# Reading the interface of a minibinder against a DUF4265 protein

The binder covers a stretch of β-strands and neighbouring loops on a DUF4265 domain-containing protein from Pseudomonadota. This surface offers a patch of aromatic and aliphatic side chains, a pair of serines beside it, and a rim of acidic and basic residues.

Target sequence: MKYQTGEYEAVHQAPVWRDRANFIFVAHLGTKDGSNEWEQLWGQKTATHKFILCCIPFFAQDIALGDEVETDVDFVVQRVVQHGGQTTFRVWFGGHNKATREALMLEIETMNPLMEWSSENLLALSLSDGIEAQCMANYLQAREEQGLLKYETGRR

The 66-residue minibinder meets this surface mainly through its first helix, called simply the helix below.

Starting design: MVKPEVVVEYEGKKFVIDNDGSIKPVKNEADADVEYEIDDEDDIEEFARFLRNRYGKKLKKVLEEQ

Backbone model:
């Protein structure tokens, strides 16, 4: 499986479903200064242009770990074919002292999320839809209201 | 809906990150309350991308539904 550094604004060095992944595709993130921005994604091929997403997206919108997606001929994500039953959260910690971040992580870990770090400051979480995702959402909202983090769900 | 601006500090200088991900130097640093201190220039760009997702397209989607 090939990985190209420098052509993508985000890549996944430790996808949560590494053992299932056998293909690399991309999501378009937007445009900055006239240039397109891309996130490189890991997938499990199910058909020529259909893949189950095997990583937790850091920036791509409206797709989640476990979704089956369809790409175009250049392997750019176009749509979700089937939802995989996971909810994505992205959490920015940055600027806070190490003790505060560690305390937040201890609490987050009690909810048993799947996790991928984009950087020291940005964490992507995946939890099953329903009660598990709602508990995480309630927790993150309360902590954001306290000014301890920012979060978003990756859904428009 | 309010479009929050986030002020970051990098190497002693203050920058505003808008909800579309643009990064601009602060014109009057005395009036800007820093929310985040960031050590690495690449982390500023990452945060800008995060903020664009959090705030930038929600308003447009809501307006289109009206």
């Amino acid at each position: 499986m090939k990985y190209q550094t420098g052509e993508y604004e985000a890549v996944h060095q430790a996808p949560v479903w590494r053992d299932r992944a056998n293909f690399i595709f991309v999501a378009h993130l937007g445009t900055k200064d006239g240039s397109n921005e891309w996130e490189q994604l890991w997938g499990q091929k199910t058909a020529t242009h259909k893949f189950i997403l095997c990583c937790i997206p850091f920036f791509a919108q409206d797709i989640a770990l476990g979704d089956e997606v369809e790409t175009d001929v250049d392997f750019v994500v176009q749509r979700v074919v089937q939802h995989g039953g996971q909810t994505t959260f992205r959490v920015w910690f940055g600027g806070h002292n190490k003790a505060t971040r560690e305390a937040l992580m201890l609490e987050i870990e009690t909810m048993n999320p799947l996790m991928e770090w984009s950087s020291e400051n940005l964490l992507a979480l995946s939890l099953s839809d329903g009660i598990e995702a709602q508990c995480m959402a309630n927790y993150l909202q309360a902590r954001e209201e306290q000014g301890l983090l920012k979060y978003e769900t990756g859904r428009r | 809906m309010v479009k929050p601006e986030v002020v970051v500090e990098y190497e002693g200088k203050k920058f505003v990150i808008d909800n579309d991900g643009s990064i601009k130097p602060v014109k009057n640093e005395a009036d800007a309350d820093v929310e985040y201190e960031i050590d690495d220039e690449d982390d500023i760009e990452e945060f800008a991308r995060f903020l664009r997702n959090r705030y930038g397209k929600k308003l447009k989607k809501v307006l289109e539904e009206q």

Every structure and binding outcome here is a computer prediction, and none has been measured. Each variant is built on the best design so far and compared with it. Mutations always belong to the binder, and target residues are identified as such.

## 1. D42E and D43A

Problem: What happens when two aspartates early in the helix are replaced through D42E and D43A?

Solution: The modelled interface improves greatly, and both mutations are carried forward. Position 42 has no lasting target contact with either side chain. D43 hydrogen-bonds to target N121, whereas A43 only grazes target W92 and N121. Elsewhere, binder E9 gains contacts with target K32 and D33, while binder E35 and Y36 lose contacts. Removing a charge beside the target's tryptophan may help, but neither mutation is tested alone.

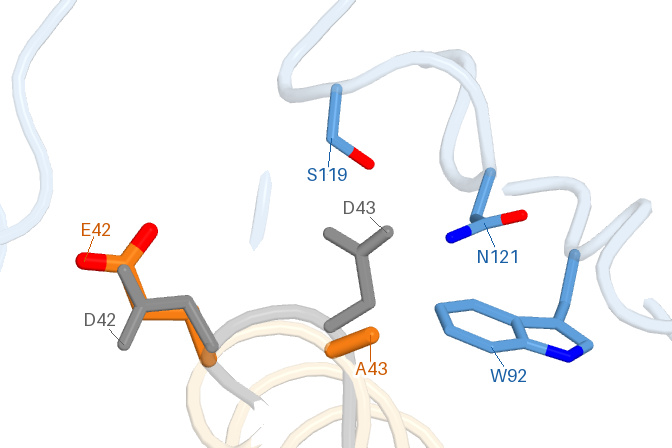
D43A and D42E with target W92, S119 and N121, showing old side chains in gray, new ones in orange and target residues in blue. In every panel, a dashed line is a polar contact in that particular model; the text counts only contacts that most of the models share.

## 2. K14L and R54K

Problem: How does the design respond to K14L in the second strand together with R54K in the helix?

Solution: The pair is predicted to improve binding, and this variant becomes the best design so far. L14 gives up the lysine's salt bridge to target D33. K54 does what the arginine did, forming a salt bridge with target E144, hydrogen-bonding to the backbone of target Y151 and resting against target E152. Binder E5 gains a salt bridge to target K150, but the contacts at the mutated positions do not explain the gain.

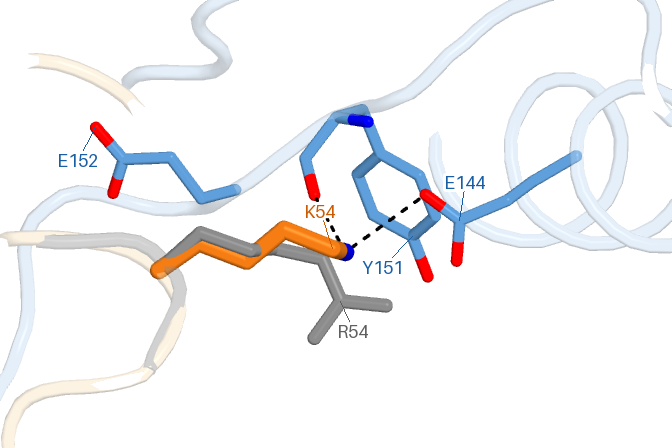
R54K beside target E144, Y151 and E152.

## 3. F50S and K54A

Problem: What comes of shortening two helix side chains with F50S and K54A?

Solution: The predicted effect is strongly negative, and the binder can no longer be placed reliably. F50 had lain against target R90, W92, L122, K150, Y151 and E152, a surface that serine is too small to cover. Alanine also cannot supply the salt bridge to target E144. Either loss could contribute.

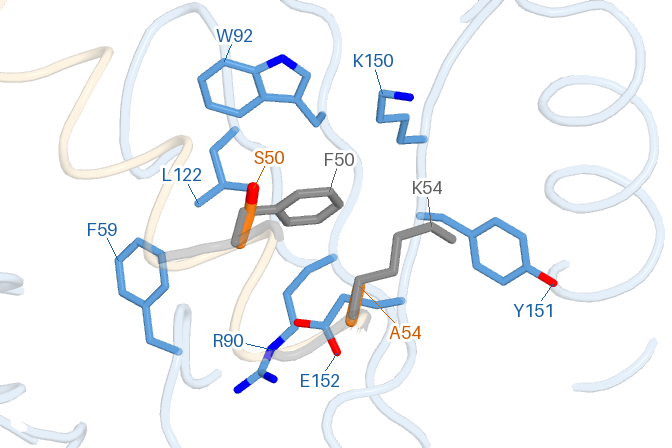
F50S and K54A laid onto the earlier design's pose, with target residues including R90, W92, L122 and E152.

## 4. R49K and N53D

Problem: R49K keeps a positive charge on the helix, and N53D adds a negative one. How do they fare together?

Solution: This variant underperforms badly in silico. The binder shifts, and K49 forms a salt bridge with target E9 in place of the arginine's bridge to target E37. D53 hydrogen-bonds to target Q61 but loses the asparagine's bond to the backbone of target F59. Its charge also sits near target E152, so repulsion may add to the cost.

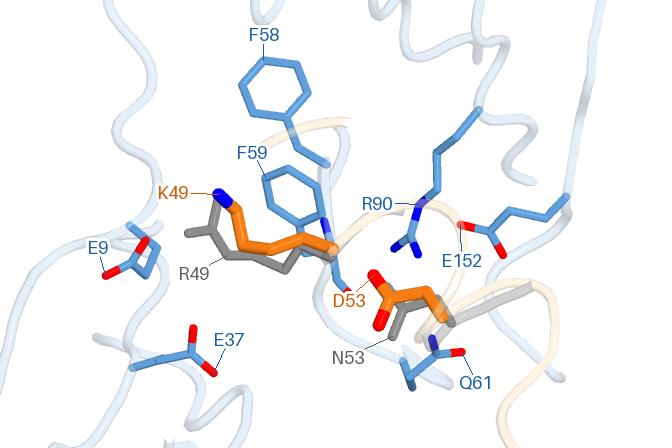
R49K and N53D among target E9, E37, F59, Q61 and E152.

## 5. N53L

Problem: What does N53L, a nonpolar replacement of similar size in the helix, do alone?

Solution: It is expected to reduce affinity. Leucine touches target F59, Q61 and E152, but cannot make the asparagine's hydrogen bond to the F59 backbone. Nonpolar contact appears to be a poor substitute for that bond.

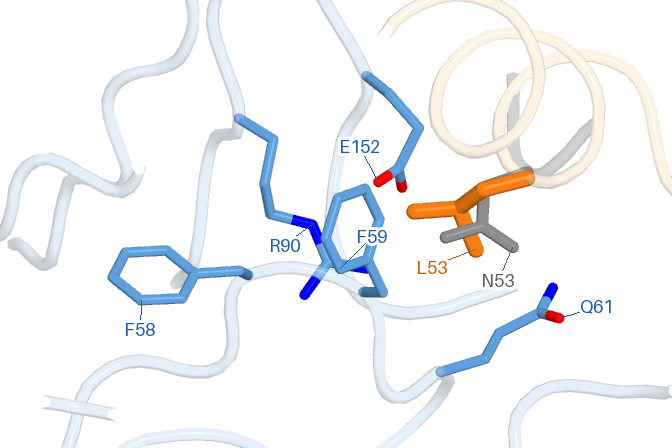
N53L near target F59, Q61 and E152.

## 6. E46L and R49A

Problem: Suppose E46L and R49A make two charged helix positions nonpolar. What follows?

Solution: The modelled interface deteriorates sharply, leaving no trustworthy binding arrangement. E46 had hydrogen-bonded to target S118 and S119 while lying against target F59, W92 and L122, and R49 had paired with target E37. Neither replacement can make those polar interactions, which probably matters, though the two effects cannot be separated.

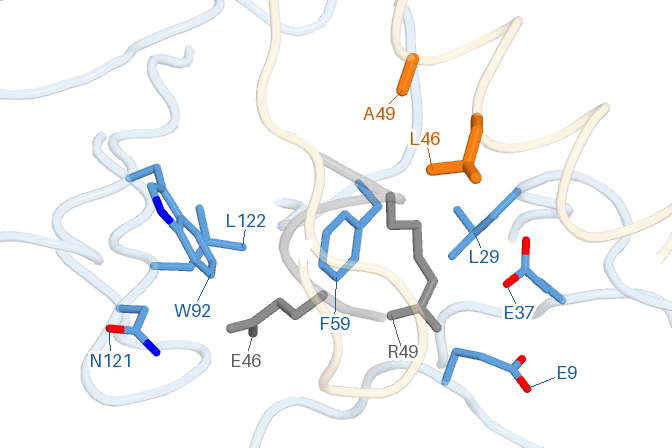
E46L and R49A superimposed on the earlier design's pose, with target E37, F59, W92 and L122.

## 7. E46Q

Problem: How much changes when E46Q turns this helix carboxylate into an amide?

Solution: The mutation is predicted to impair binding severely. Q46 keeps the same neighbours, target F59, W92 and L122, and still hydrogen-bonds to target S118 and S119, so the contacts alone do not account for the drop. One possibility is that a charged carboxylate accepts stronger hydrogen bonds from the serines than a neutral amide does.

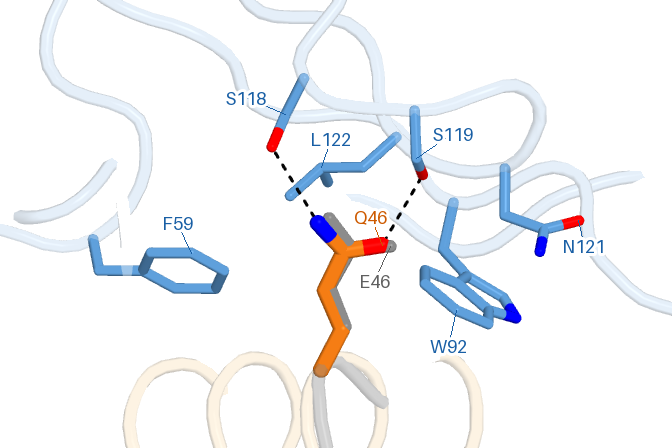
E46Q with target F59, W92, S118, S119 and L122.

## 8. E45D and E46F

Problem: What is the effect of changing adjacent helix glutamates through E45D and E46F?

Solution: A large loss of affinity is expected, and the binder's placement becomes uncertain. E45 had only brushed target K32, whereas E46 had engaged both target serines. A bulky ring that cannot hydrogen-bond to them is the likelier cause, in line with E46Q, although E45D may contribute.

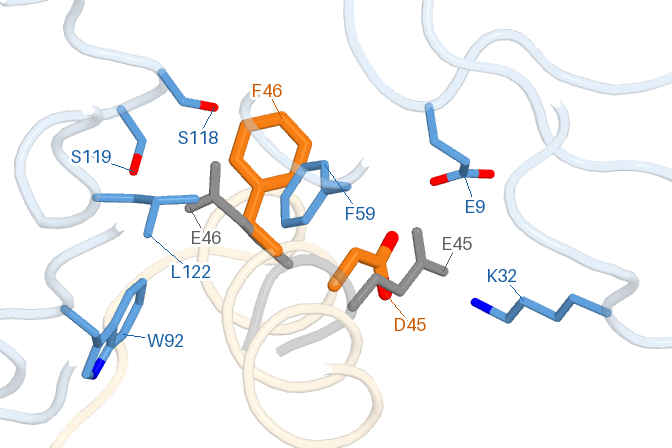
E45D and E46F with target K32, F59, W92, S118 and S119.

## 9. E9L and F50E

Problem: E9L removes an acid from the binder's first strand, while F50E adds one to the helix. What results?

Solution: The variant falls far behind in silico, with no dependable pose. Binder E9 had touched target K32 and hydrogen-bonded to the backbone of target D33, a bond that a leucine side chain cannot make. F50E would replace a broad aromatic contact with a charge near target E152. Both changes are plausibly costly.

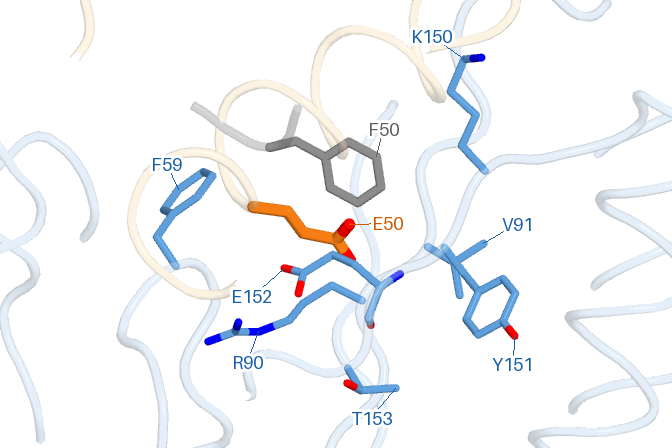
F50E laid onto the earlier design's pose, near target R90, K150, Y151 and E152.

## 10. E45S and R52V

Problem: Where do two smaller helix residues, from E45S and R52V, leave the design?

Solution: The predicted effect is negative. S45 gains a hydrogen bond to target K32, but V52 makes no persistent contact, whereas R52 had bonded to the backbone of target L29 and formed a salt bridge with target E37. The serine's new bond seemingly fails to make up the difference.

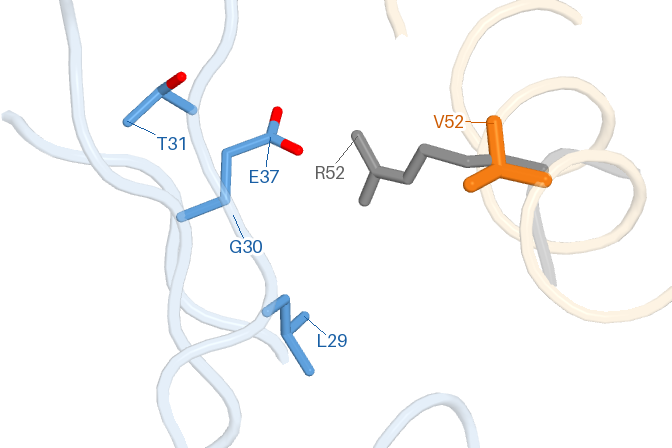
R52V beside target L29, G30, T31 and E37.

## 11. E5W and R52F

Problem: What do aromatic rings bring when E5W enters the first strand and R52F the helix?

Solution: The modelled interface deteriorates markedly. Neither ring settles against the target. The salt bridge from E5 to target K150 disappears, as do the links from R52 to target L29 and E37. These rim positions appear better served by complementary charge than by bulk.

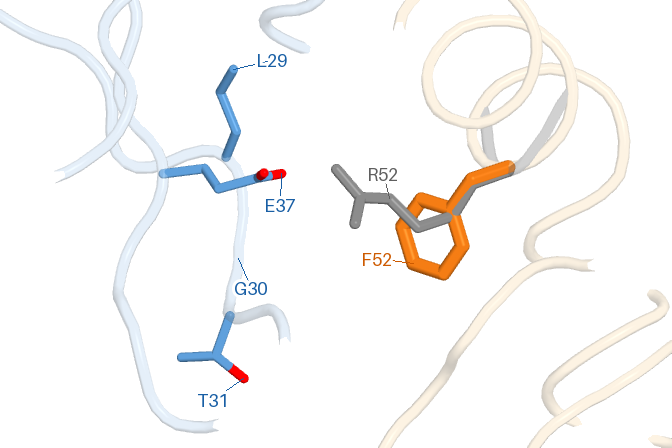
R52F with target L29, G30, T31 and E37.

## 12. K54R

Problem: Does it matter if K54R restores the helix's original arginine?

Solution: Predicted binding is essentially unchanged, and K54 stays. Arginine keeps the salt bridge to target E144 and the contact with target E152, though here it lacks the bond to the backbone of target Y151. Either basic residue seems adequate, which suggests that the gain in variant 2 owes more to K14L.

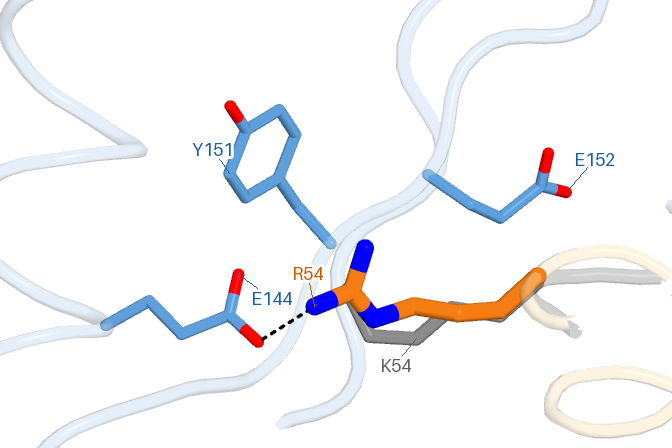
K54R next to target E144, Y151 and E152.

## 13. R52I and N53H

Problem: How do the neighbouring helix mutations R52I and N53H perform?

Solution: Together they are expected to reduce affinity greatly. I52 loses the arginine's hold on target L29 and E37. H53 lies against target F59 and hydrogen-bonds to target Q61, but lacks the bond to the F59 backbone. As with N53D, bonding to Q61 may be no replacement, though both variants carry a second mutation.

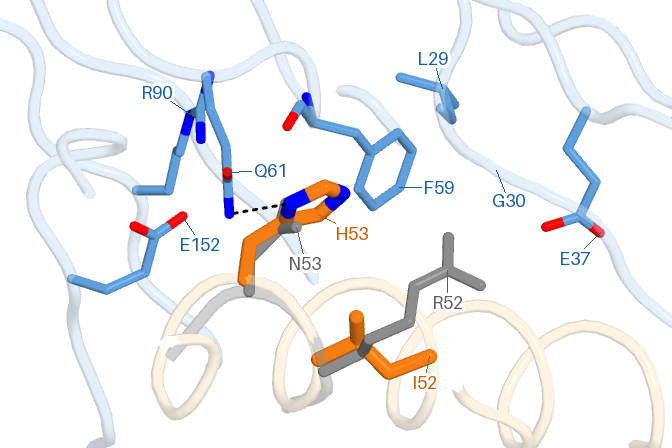
R52I and N53H with target L29, E37, F59 and Q61.

## 14. A43W

Problem: What if A43W puts a large side chain early in the helix?

Solution: The variant underperforms in silico. Where alanine made only glancing contact, tryptophan rests on target W92 and G94 and hydrogen-bonds to target N121. These added contacts do not explain the decline. Binder E5 loses its salt bridge to target K150, so fitting the ring in may carry a cost elsewhere.

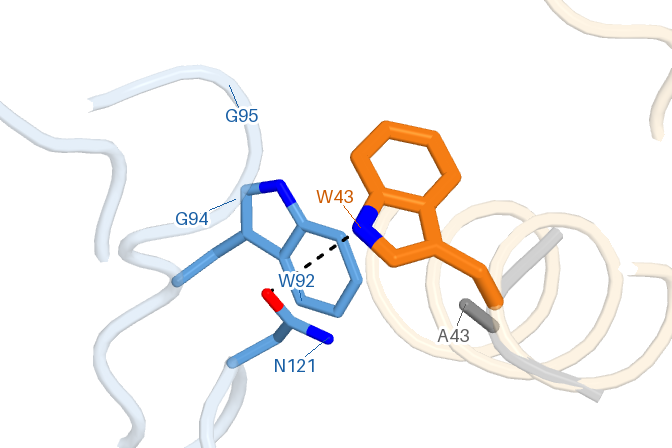
A43W alongside target W92, G94, G95 and N121.

## 15. L51M

Problem: L51M exchanges a branched helix side chain for an unbranched one. What does that do?

Solution: The modelled interface improves, making this the best design so far. Leucine scarcely reaches target K150, while methionine settles against it. The longer, more flexible side chain probably fits better along the hydrocarbon part of that lysine.

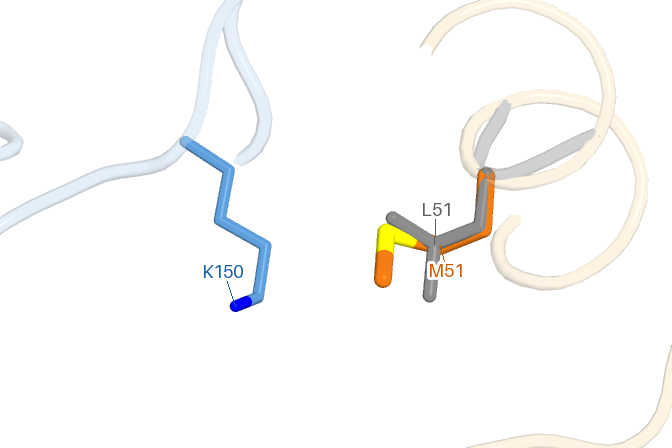
L51M beside target K150.

## 16. G12I and K54V

Problem: What happens with G12I in a binder loop and K54V in the helix?

Solution: The pair is predicted to impair binding heavily, and no reliable pose emerges. Valine cannot reproduce the lysine's polar links to target E144 and Y151. G12 had lightly touched target T31, and isoleucine might crowd that spot or strain the loop. The share of each mutation is unknown.

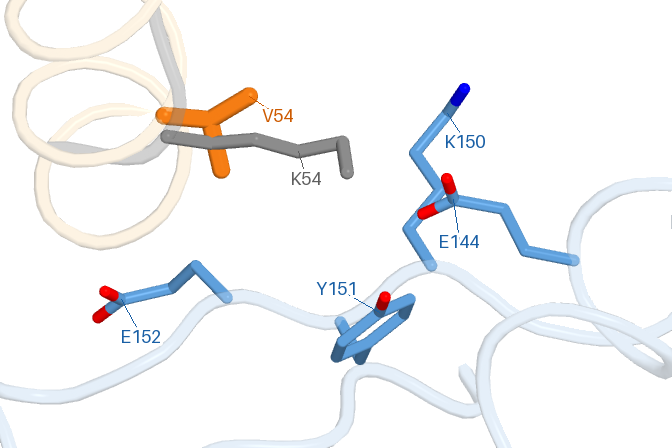
K54V with target E144, K150, Y151 and E152.

## 17. F47W and R49V

Problem: On the helix, F47W enlarges a ring and R49V removes a charge. What is the net effect?

Solution: Affinity is expected to fall. W47 still meets target W92 but loses the phenylalanine's contact with target K150. V49 stays against target E9 and F59, without the salt bridge to target E37. Each position keeps only part of its role, and either shortfall could matter.

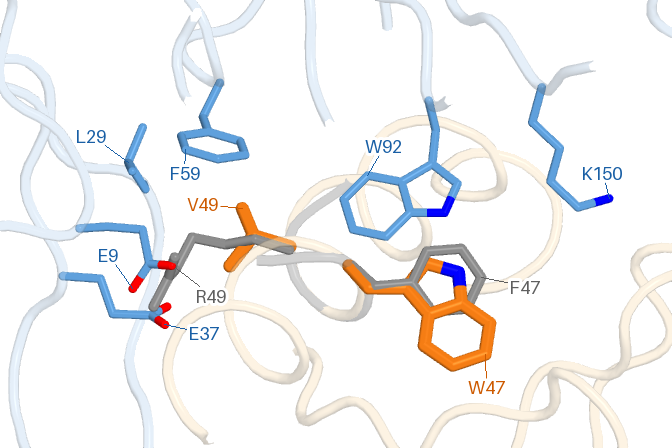
F47W and R49V among target E9, E37, F59, W92 and K150.

## 18. F50I

Problem: How does an aliphatic side chain compare with an aromatic one in the helix mutation F50I?

Solution: Isoleucine underperforms by a wide margin in silico. It touches target F59, R90 and L122, but no longer reaches target W92, K150, Y151 or E152. This single mutation suggests that hydrophobicity is not enough at position 50, and that the ring's breadth and flat shape matter.

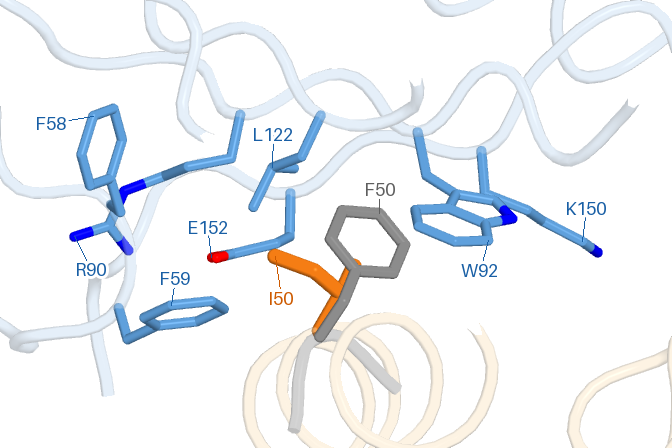
F50I amid target F59, R90, W92, L122, K150 and E152.

## 19. F47L

Problem: What does a similar exchange, F47L, do one helical turn away?

Solution: Its predicted effect is negative. Leucine keeps the contact with target W92 but loses target K150, as tryptophan did in variant 17. Phenylalanine seems to have the shape needed to touch both.

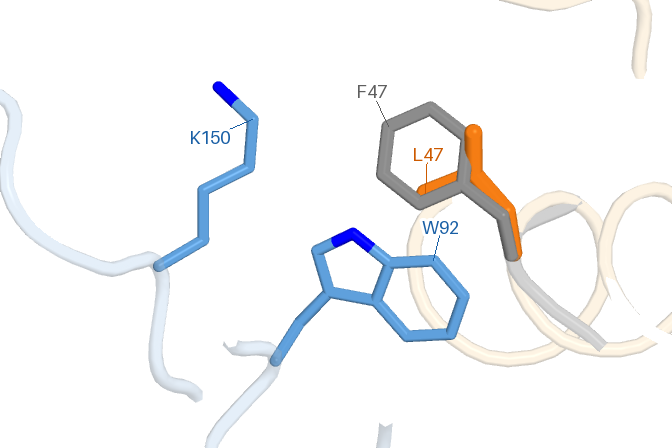
F47L with target W92 and K150.

## The best design and what the target wants

Variant 15 is the best overall. It carries K14L, D42E, D43A, L51M and R54K, far outperforms the starting design in silico, and has a confidently predicted interface.

Final design: MVKPEVVVEYEGKLFVIDNDGSIKPVKNEADADVEYEIDDEEAIEEFARFMRNKYGKKLKKVLEEQ

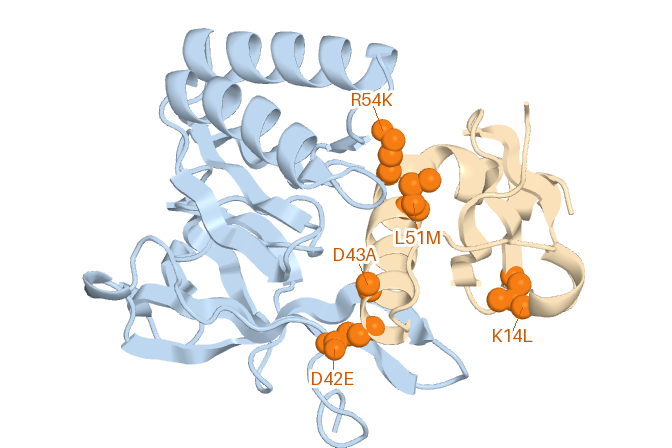
The whole final complex, with the target in pale blue, the binder in pale orange and side chains that differ from the start as orange spheres.

The predictions favor a helix anchored by F50 and E46. Position 50 calls for an aromatic ring that spans the target's strands, from R90 and W92 to K150 and E152. Position 46 calls for a glutamate facing target S118 and S119, where even glutamine falls far short. Beside these anchors, the models prefer F47 against target W92 and K150, M51 against target K150, and N53 bonded to the backbone of target F59.

Around the rim, the predictions favor complementary charges: R49 and R52 toward target E37, lysine or arginine at position 54 toward target E144, and E5 toward target K150. This evidence is less direct, because it comes mostly from paired mutations. At position 43, alanine is preferred to tryptophan.

The changes to avoid, by these predictions, are removing the central rings, neutralizing E46, and trading the salt bridges or backbone hydrogen bonds of positions 49, 52, 53 and 54 for nonpolar side chains. A side chain that touches more of this target does not necessarily improve the modelled interface.